Mutating a minibinder against a cyanobacterial HigB toxin

An arginine stands out at this site on the target, a type II toxin-antitoxin HigB family toxin from Cyanophyceae. It places a positive charge beside strands that expose hydrophobic and acidic side chains. The binder is a helical miniprotein of 67 residues. Nothing here was measured: all structures and effects on binding are a model's predictions.

Target sequence: MELIGQYQLRKDAAKYGDTHRTIEAWMRVVEEAEWSNITQVRKTYPSADYVKGRTVFNIKGNSYRLITVIDYSLQIIVYETFLTHAEYDKYQF

Starting binder: QQQQQRIIAQLEELYRRARRSRASRQERAYMLRAIRVMLRRARSGSGDLRELARVIRKIARALRRAQ

Predicted structure:
């Protein structure tokens, strides 16, 4: 898929010292993927969740939430925001 | 700045076109959300303008096919 917002994702995730390798791996997987629906996303990332039109990935177990918007027809994934678990509990979709 | 304002205007127009497109409700919802995130990036100055311009053309092409 085409990933939109890589620069901002790297910048936001860099605020946390333990995310770089995991985020780069996630970006590579996404760029090579051709997901058609959330079921296919979950084959790659079993803990991925669909919440109010967003696809949410867990990063570093439960430490972080990576919030995206996927358009399967266009084969794009748009980075929305990168949150700690605590921030995610308060996040307004 | 001039390019930023052009990108914002283009995304706003694409949002209006997507709202009235013949795509399914779900496909429209995905597209509208994607455009909103890109608008936020463009308005805040944090978005890559060349990336946004490329995606604008992709969305515009898809909307023409969905008519």
């Amino acid at each position: 898929m085409e990933l939109i917002g890589q620069y901002q994702l790297r910048k936001d995730a860099a605020k946390y010292g333990d995310t770089h390798r995991t985020i780069e791996a996630w970006m590579r997987v996404v760029e090579e993927a051709e997901w058609s629906n959330i079921t296919q996303v979950r084959k790659t990332y079993p803990s991925a969740d669909y919440v109010k039109g967003r696809t949410v990935f867990n990063i570093k177990g439960n430490s972080y939430r990576l919030i995206t918007v996927i358009d399967y027809s266009l084969q794009i994934i748009v980075y929305e925001t990168f949150l700690t678990h605590a921030e995610y509990d308060k996040y307004q979709f | 700045q001039q390019q930023q304002q052009r990108i914002i205007a283009q995304l706003e127009e694409l949002y209006r076109r997507a709202r009235r497109s013949r795509a399914s409700r779900q496909e429209r919802a995905y597209m509208l959300r994607a455009i909103r995130v890109m608008l936020r990036r463009a308005r805040s100055g944090s978005g890559d303008l060349r990336e946004l311009a490329r995606v604008i053309r992709k969305i515009a092409r898809a909307l023409r096919r969905a008519q």

On binder helix 2, Y30 lies against target Y50, D71 and Y72, R33 sits near that arginine, target R54, and V37 and R41 reach the target's V78 to E80 stretch. Helix 3 meets target E2, I4, L74 and I76. All mutations are in the binder. Each mutant is built from and compared with the reference, the best design so far.

1. What happens when R33H in helix 2 is combined with A62L in helix 3? Result: Predicted binding is greatly reduced. In the reference, R33 rests against target G53, R54 and V69, and A62 against target L74. The mutant cannot be placed reliably on the target, so contacts cannot show which mutation is responsible.

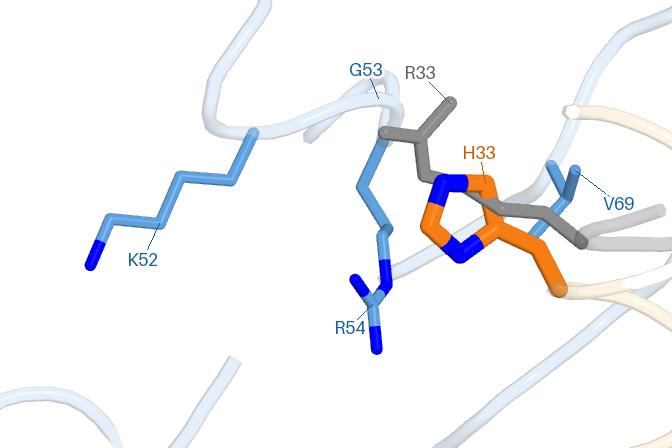
R33H, with the old side chain gray, the new one orange, and target K52, G53, R54 and V69 blue. Each close-up shows one of several predicted models, with close polar atoms joined by dashes; only those that persist from model to model count as bonds in the text.

2. How does helix 2 respond to A34W and R41N? Result: The mutant is strongly disfavored by the calculation. A34 grazes target V69, I76 and V78, while R41 contacts target Q8 and hydrogen bonds to the backbone of Y79 and E80. No dependable complex emerges. Tryptophan may be too bulky here, and asparagine too short to keep those bonds.

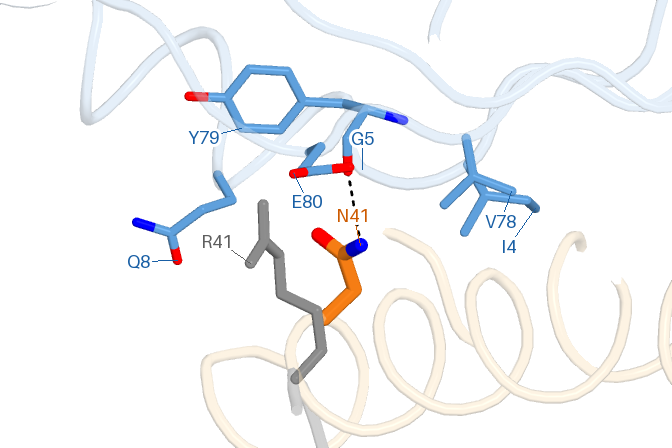
R41N near target Q8, Y79 and E80.

3. What about charged residues at the same positions, A34K and R41E? Result: This mutant is far inferior by the score. Its binding geometry is uncertain. Plausibly, lysine brings a charge into the hydrophobic surroundings of A34, and glutamate cannot donate the hydrogen bonds that R41 makes to the target backbone.

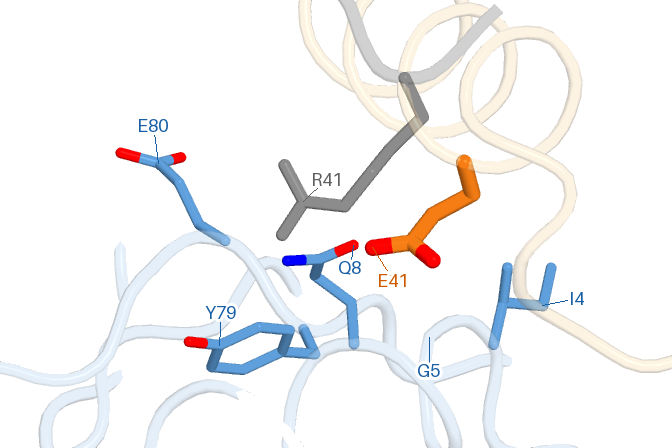
R41E near target Q8, Y79 and E80.

4. What do V55I and A62L do in helix 3? Result: They are predicted to impair binding severely. I55 keeps valine's contact with target I4 and adds E2, and L62 meets target L74 as alanine does. Binder K58, however, loses contact with target I76. The larger side chains may disturb how the helix sits, though these modest shifts hardly explain so large a drop.

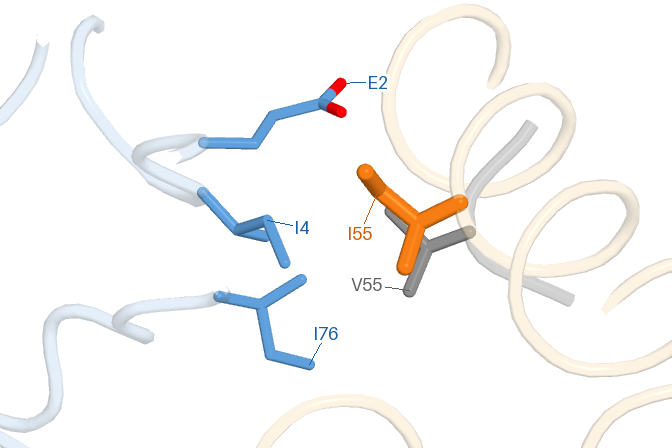
V55I with target E2, I4 and I76.

5. How does the design fare with R33E and K58M? Result: It underperforms in silico by a wide margin. E33 turns a like-charge encounter with target R54 into a salt bridge, and binder R40 pairs with target E80 while nearing that same arginine. But M58 only brushes target I76, giving up lysine's salt bridge to target E2 and its backbone hydrogen bond and packing with L74. That loss probably outweighs the new pairings.

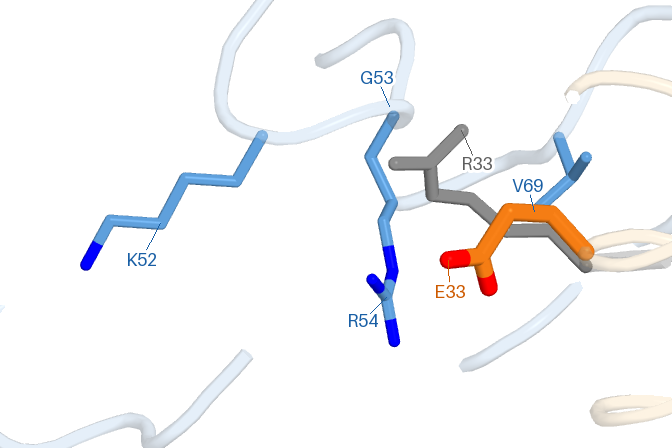
R33E with target G53, R54 and V69.

6. What follows from A34K together with the loop mutation S46P? Result: Predicted binding falls steeply. A34 lies at the fringe of target V69, I76 and V78, and S46 skims target Q8. The mutant has no trustworthy placement. Every larger residue tried at 34 accompanies a heavy loss, which suggests limited room, although none is tested alone.

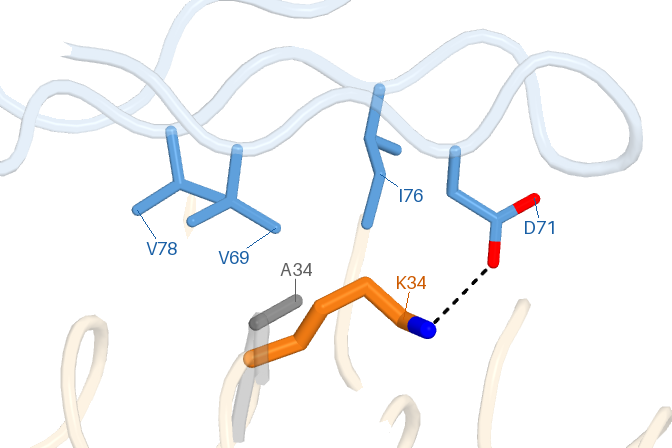
A34K with target V69, D71, I76 and V78.

7. What is the effect of E27D and R33D in helix 2? Result: The pair is predicted to improve binding and becomes the reference. Position 27 stays in marginal contact with target D71. D33 still meets target V69 but no longer holds a positive charge near target R54. Relief of repulsion is a reasonable inference, though the mutations are not separated and mutant 5 shows that such relief does not guarantee a gain.

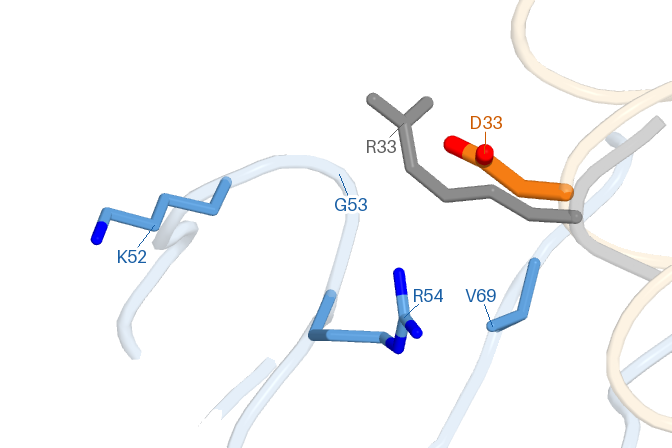
R33D with target G53, R54 and V69.

8. How does helix 3 respond to R54H and K58W? Result: The calculation heavily disfavors them. In the reference, the binder's own R54 and K58 both form salt bridges with target E2, and K58 also engages target L74 and I76. The mutant's position is unresolved, but neither a mostly neutral histidine nor a tryptophan would be expected to replace those charge pairs.

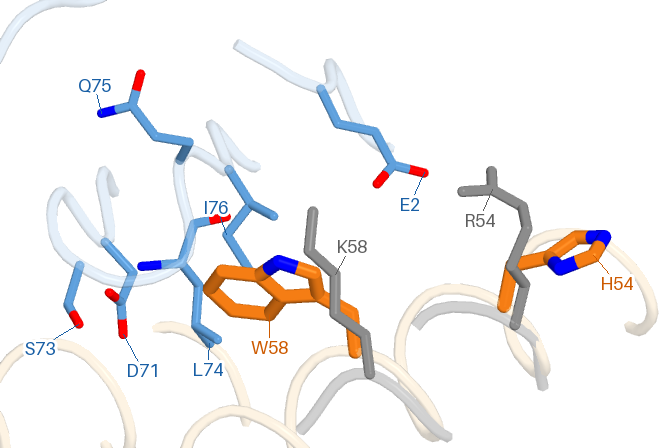
R54H and K58W, laid onto the earlier design's pose, with target E2, L74 and I76.

9. What comes of Y30I and V37R? Result: The mutant is far inferior by the score. Y30 normally spans target Y50, D71 and Y72, and V37 sits against target V78 and E80. No reliable arrangement is found. Losing the aromatic ring, or crowding a long charged side chain against V78, could each be to blame.

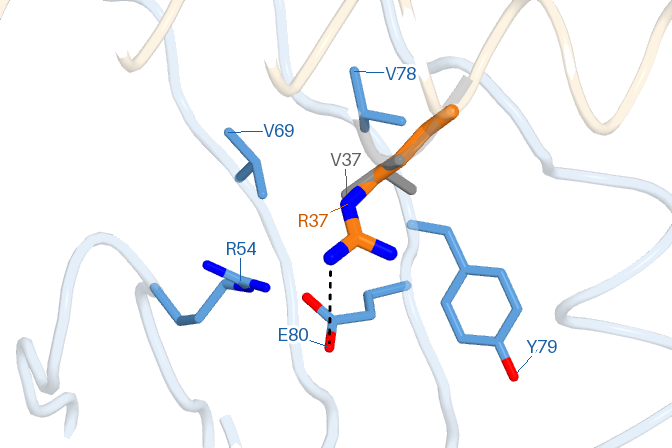
V37R with target R54, V69, V78 and E80.

10. How do R41M in helix 2 and E51Q in helix 3 perform together? Result: The mutant outperforms the reference in silico, and both mutations are carried forward. M41 gives up arginine's backbone hydrogen bonds to target Y79 and E80 and settles against target I4 and G5. Q51 keeps glutamate's contact with target I4 and its bond to the G5 backbone, adding hydrogen bonds to the L3 backbone and Q6. Binder S46 also closes on target Q8. A nonpolar side chain beside I4 and an amide that both donates and accepts hydrogen bonds may each contribute.

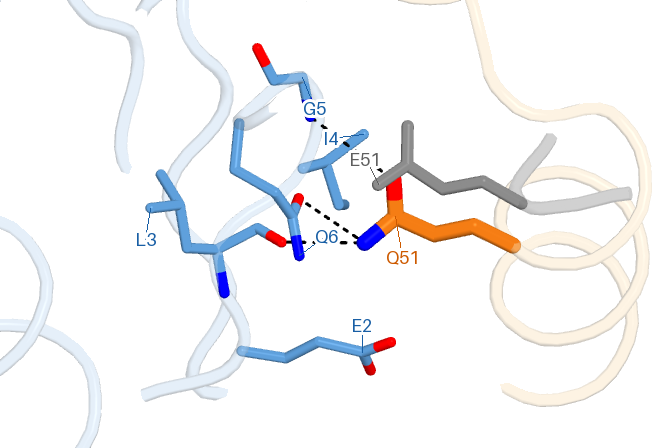
E51Q with target L3, I4, G5 and Q6.

11. What happens with D33N and S46T? Result: Predicted binding is improved, making this the new reference. D33 by now only skirts target G53 and V69, whereas N33 hydrogen bonds to the G53 backbone and rests on V69. T46 keeps serine's contact with target Q8. Elsewhere, binder R36 approaches target R54 and binder M38 leaves target I4. Asparagine's ability to donate a hydrogen bond may explain the gain, but threonine could share in it.

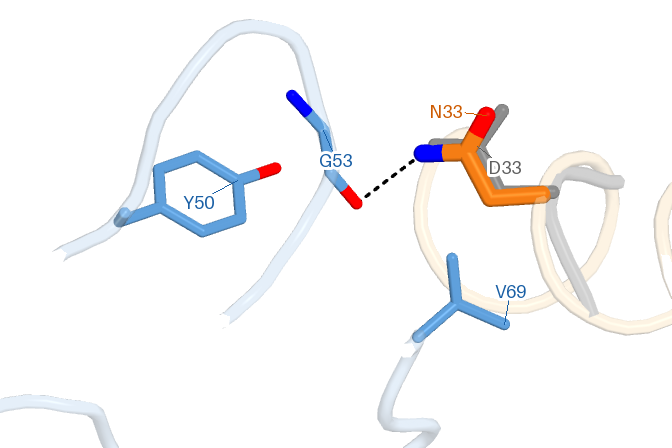
D33N with target Y50, G53 and V69.

12. What do R36P and Q51M change? Result: They are predicted to impair binding. P36 removes a positive charge near target R54 and makes no lasting contact, but proline tends to distort a helix. M51 touches target E2 and I4 without glutamine's hydrogen bonds to L3 and Q6. Although binder D27 gains a bond to target S73, binder Y30, M31 and N33 lose contacts with target Y50, D71 and V69, respectively. Either mutation could be costly.

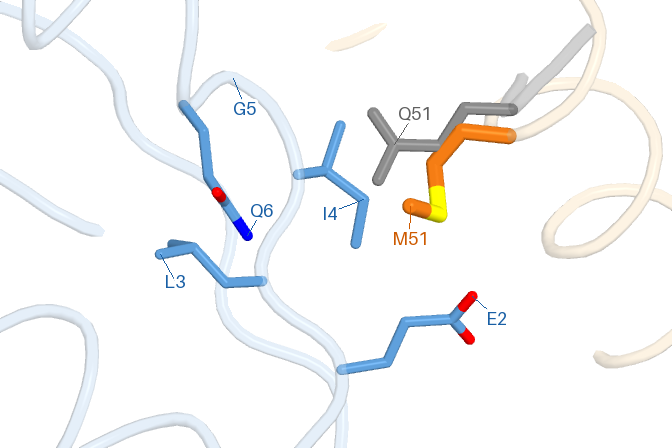
Q51M with target E2, L3, I4 and Q6.

13. How does Y30E fare alongside A62K? Result: The mutant underperforms in silico. K62 turns alanine's faint contact with target L74 into a firm one, adding a salt bridge to D71 and a hydrogen bond to S73. E30, however, merely grazes target Y50, V69 and I70, where tyrosine fits against Y50, D71 and Y72. Binder M31, V37 and M38 also lose contacts, while R40 and Q51 gain hydrogen bonds. Removing the ring seems to loosen helix 2.

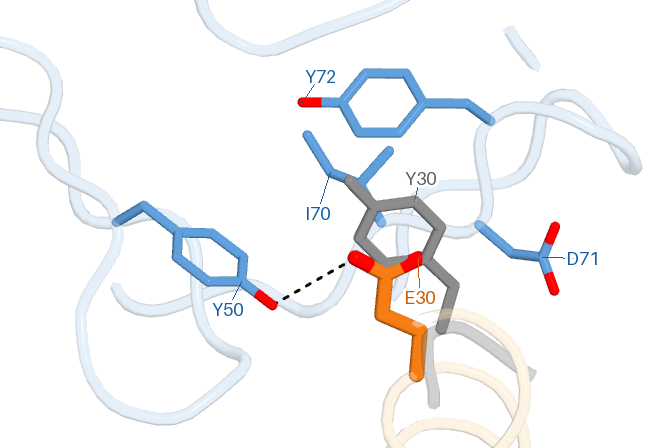
Y30E with target Y50, I70, D71 and Y72.

14. What if A62K is paired with Q2R instead? Result: Predicted binding is essentially unchanged, and the reference stays. Position 2, in helix 1, has no stable target contact before or after. K62 again bonds to target S73 and lies against L74, and binder M41 reaches target V78. Lysine thus appears tolerated at 62, which points to Y30E as the likely liability in mutant 13.

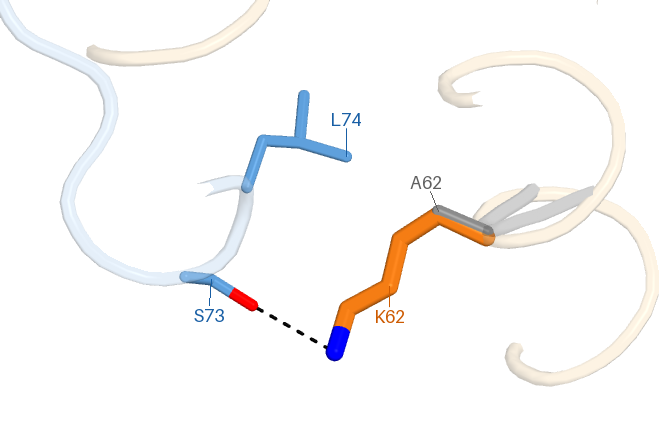
A62K with target S73 and L74.

15. What is the effect of R36E and A60R? Result: The mutant is about level by the score and is not adopted. E36 removes the like-charge approach to target R54 but makes only glancing contact with it. Position 60 stays out of the interface, and binder V37 loses contact with target V69. Repulsion at 36 appears to cost little.

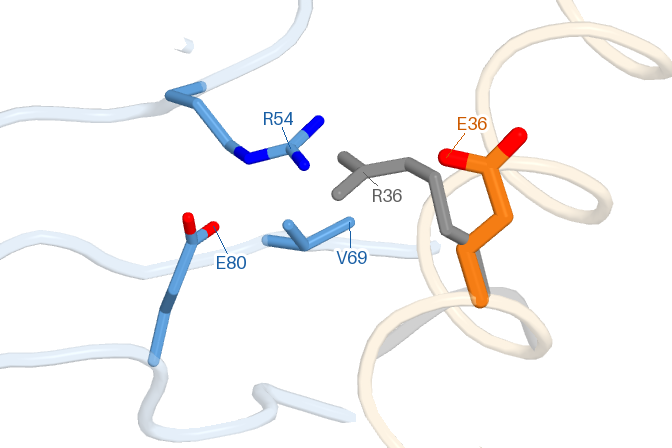
R36E with target R54, V69 and E80.

16. How does helix 3 respond to V55F and I59V? Result: The pair is disfavored by the calculation. F55 keeps valine's contact with target I4 and adds I76, position 59 remains at the edge of target L74, and binder M38 regains target I4. These added contacts do not explain the decline, though both enlargements tried at 55 accompany losses.

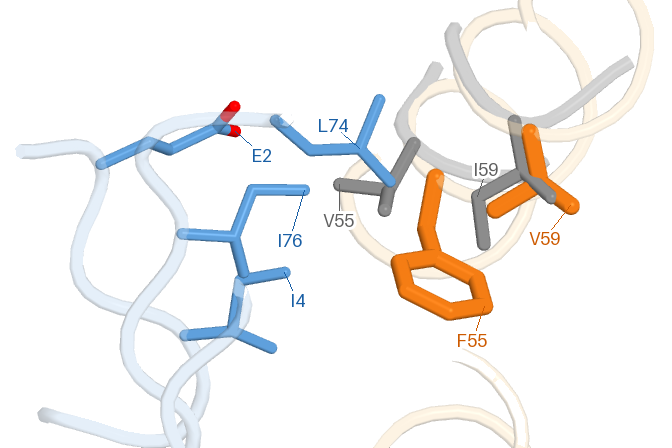
V55F and I59V with target E2, I4, L74 and I76.

The best design overall is mutant 11, which differs from the start by E27D, R33N, R41M, S46T and E51Q. Its predicted binding is greatly improved over the start, and its interface is modelled with confidence.

Final binder: QQQQQRIIAQLEELYRRARRSRASRQDRAYMLNAIRVMLRMARSGTGDLRQLARVIRKIARALRRAQ

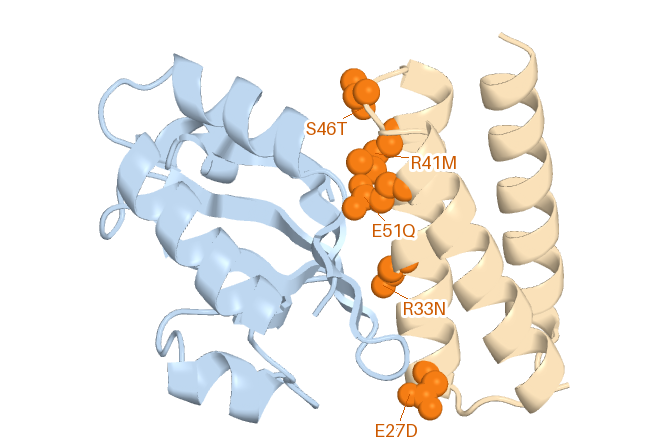
The final complex, with the target pale blue, the binder pale orange and the side chains that differ from the start as orange spheres.

What does this target want from a binder? Since the mutations come in pairs, preferences at single positions are inferences. On helix 2, the predictions favor an aromatic ring at 30 against target Y50 and Y72, and a short neutral amide at 33 beside target G53 and V69. They also favor a small residue at 34 and nonpolar side chains at 37, 38 and 41 to cover target V69, V78 and I4. Binder R40 pairs with target E80, and loop residue T46 meets target Q8.

On helix 3, the predictions favor glutamine at 51 for hydrogen bonds to target L3 and Q6, a compact valine at 55 on target I4, and positive charges at 54 and 58 facing target E2. They argue against bulky or charged residues at 34, arginine at 37, proline within helix 2, larger hydrophobic residues at 55 or 62, and giving up Y30 or K58, even when new contacts appear elsewhere.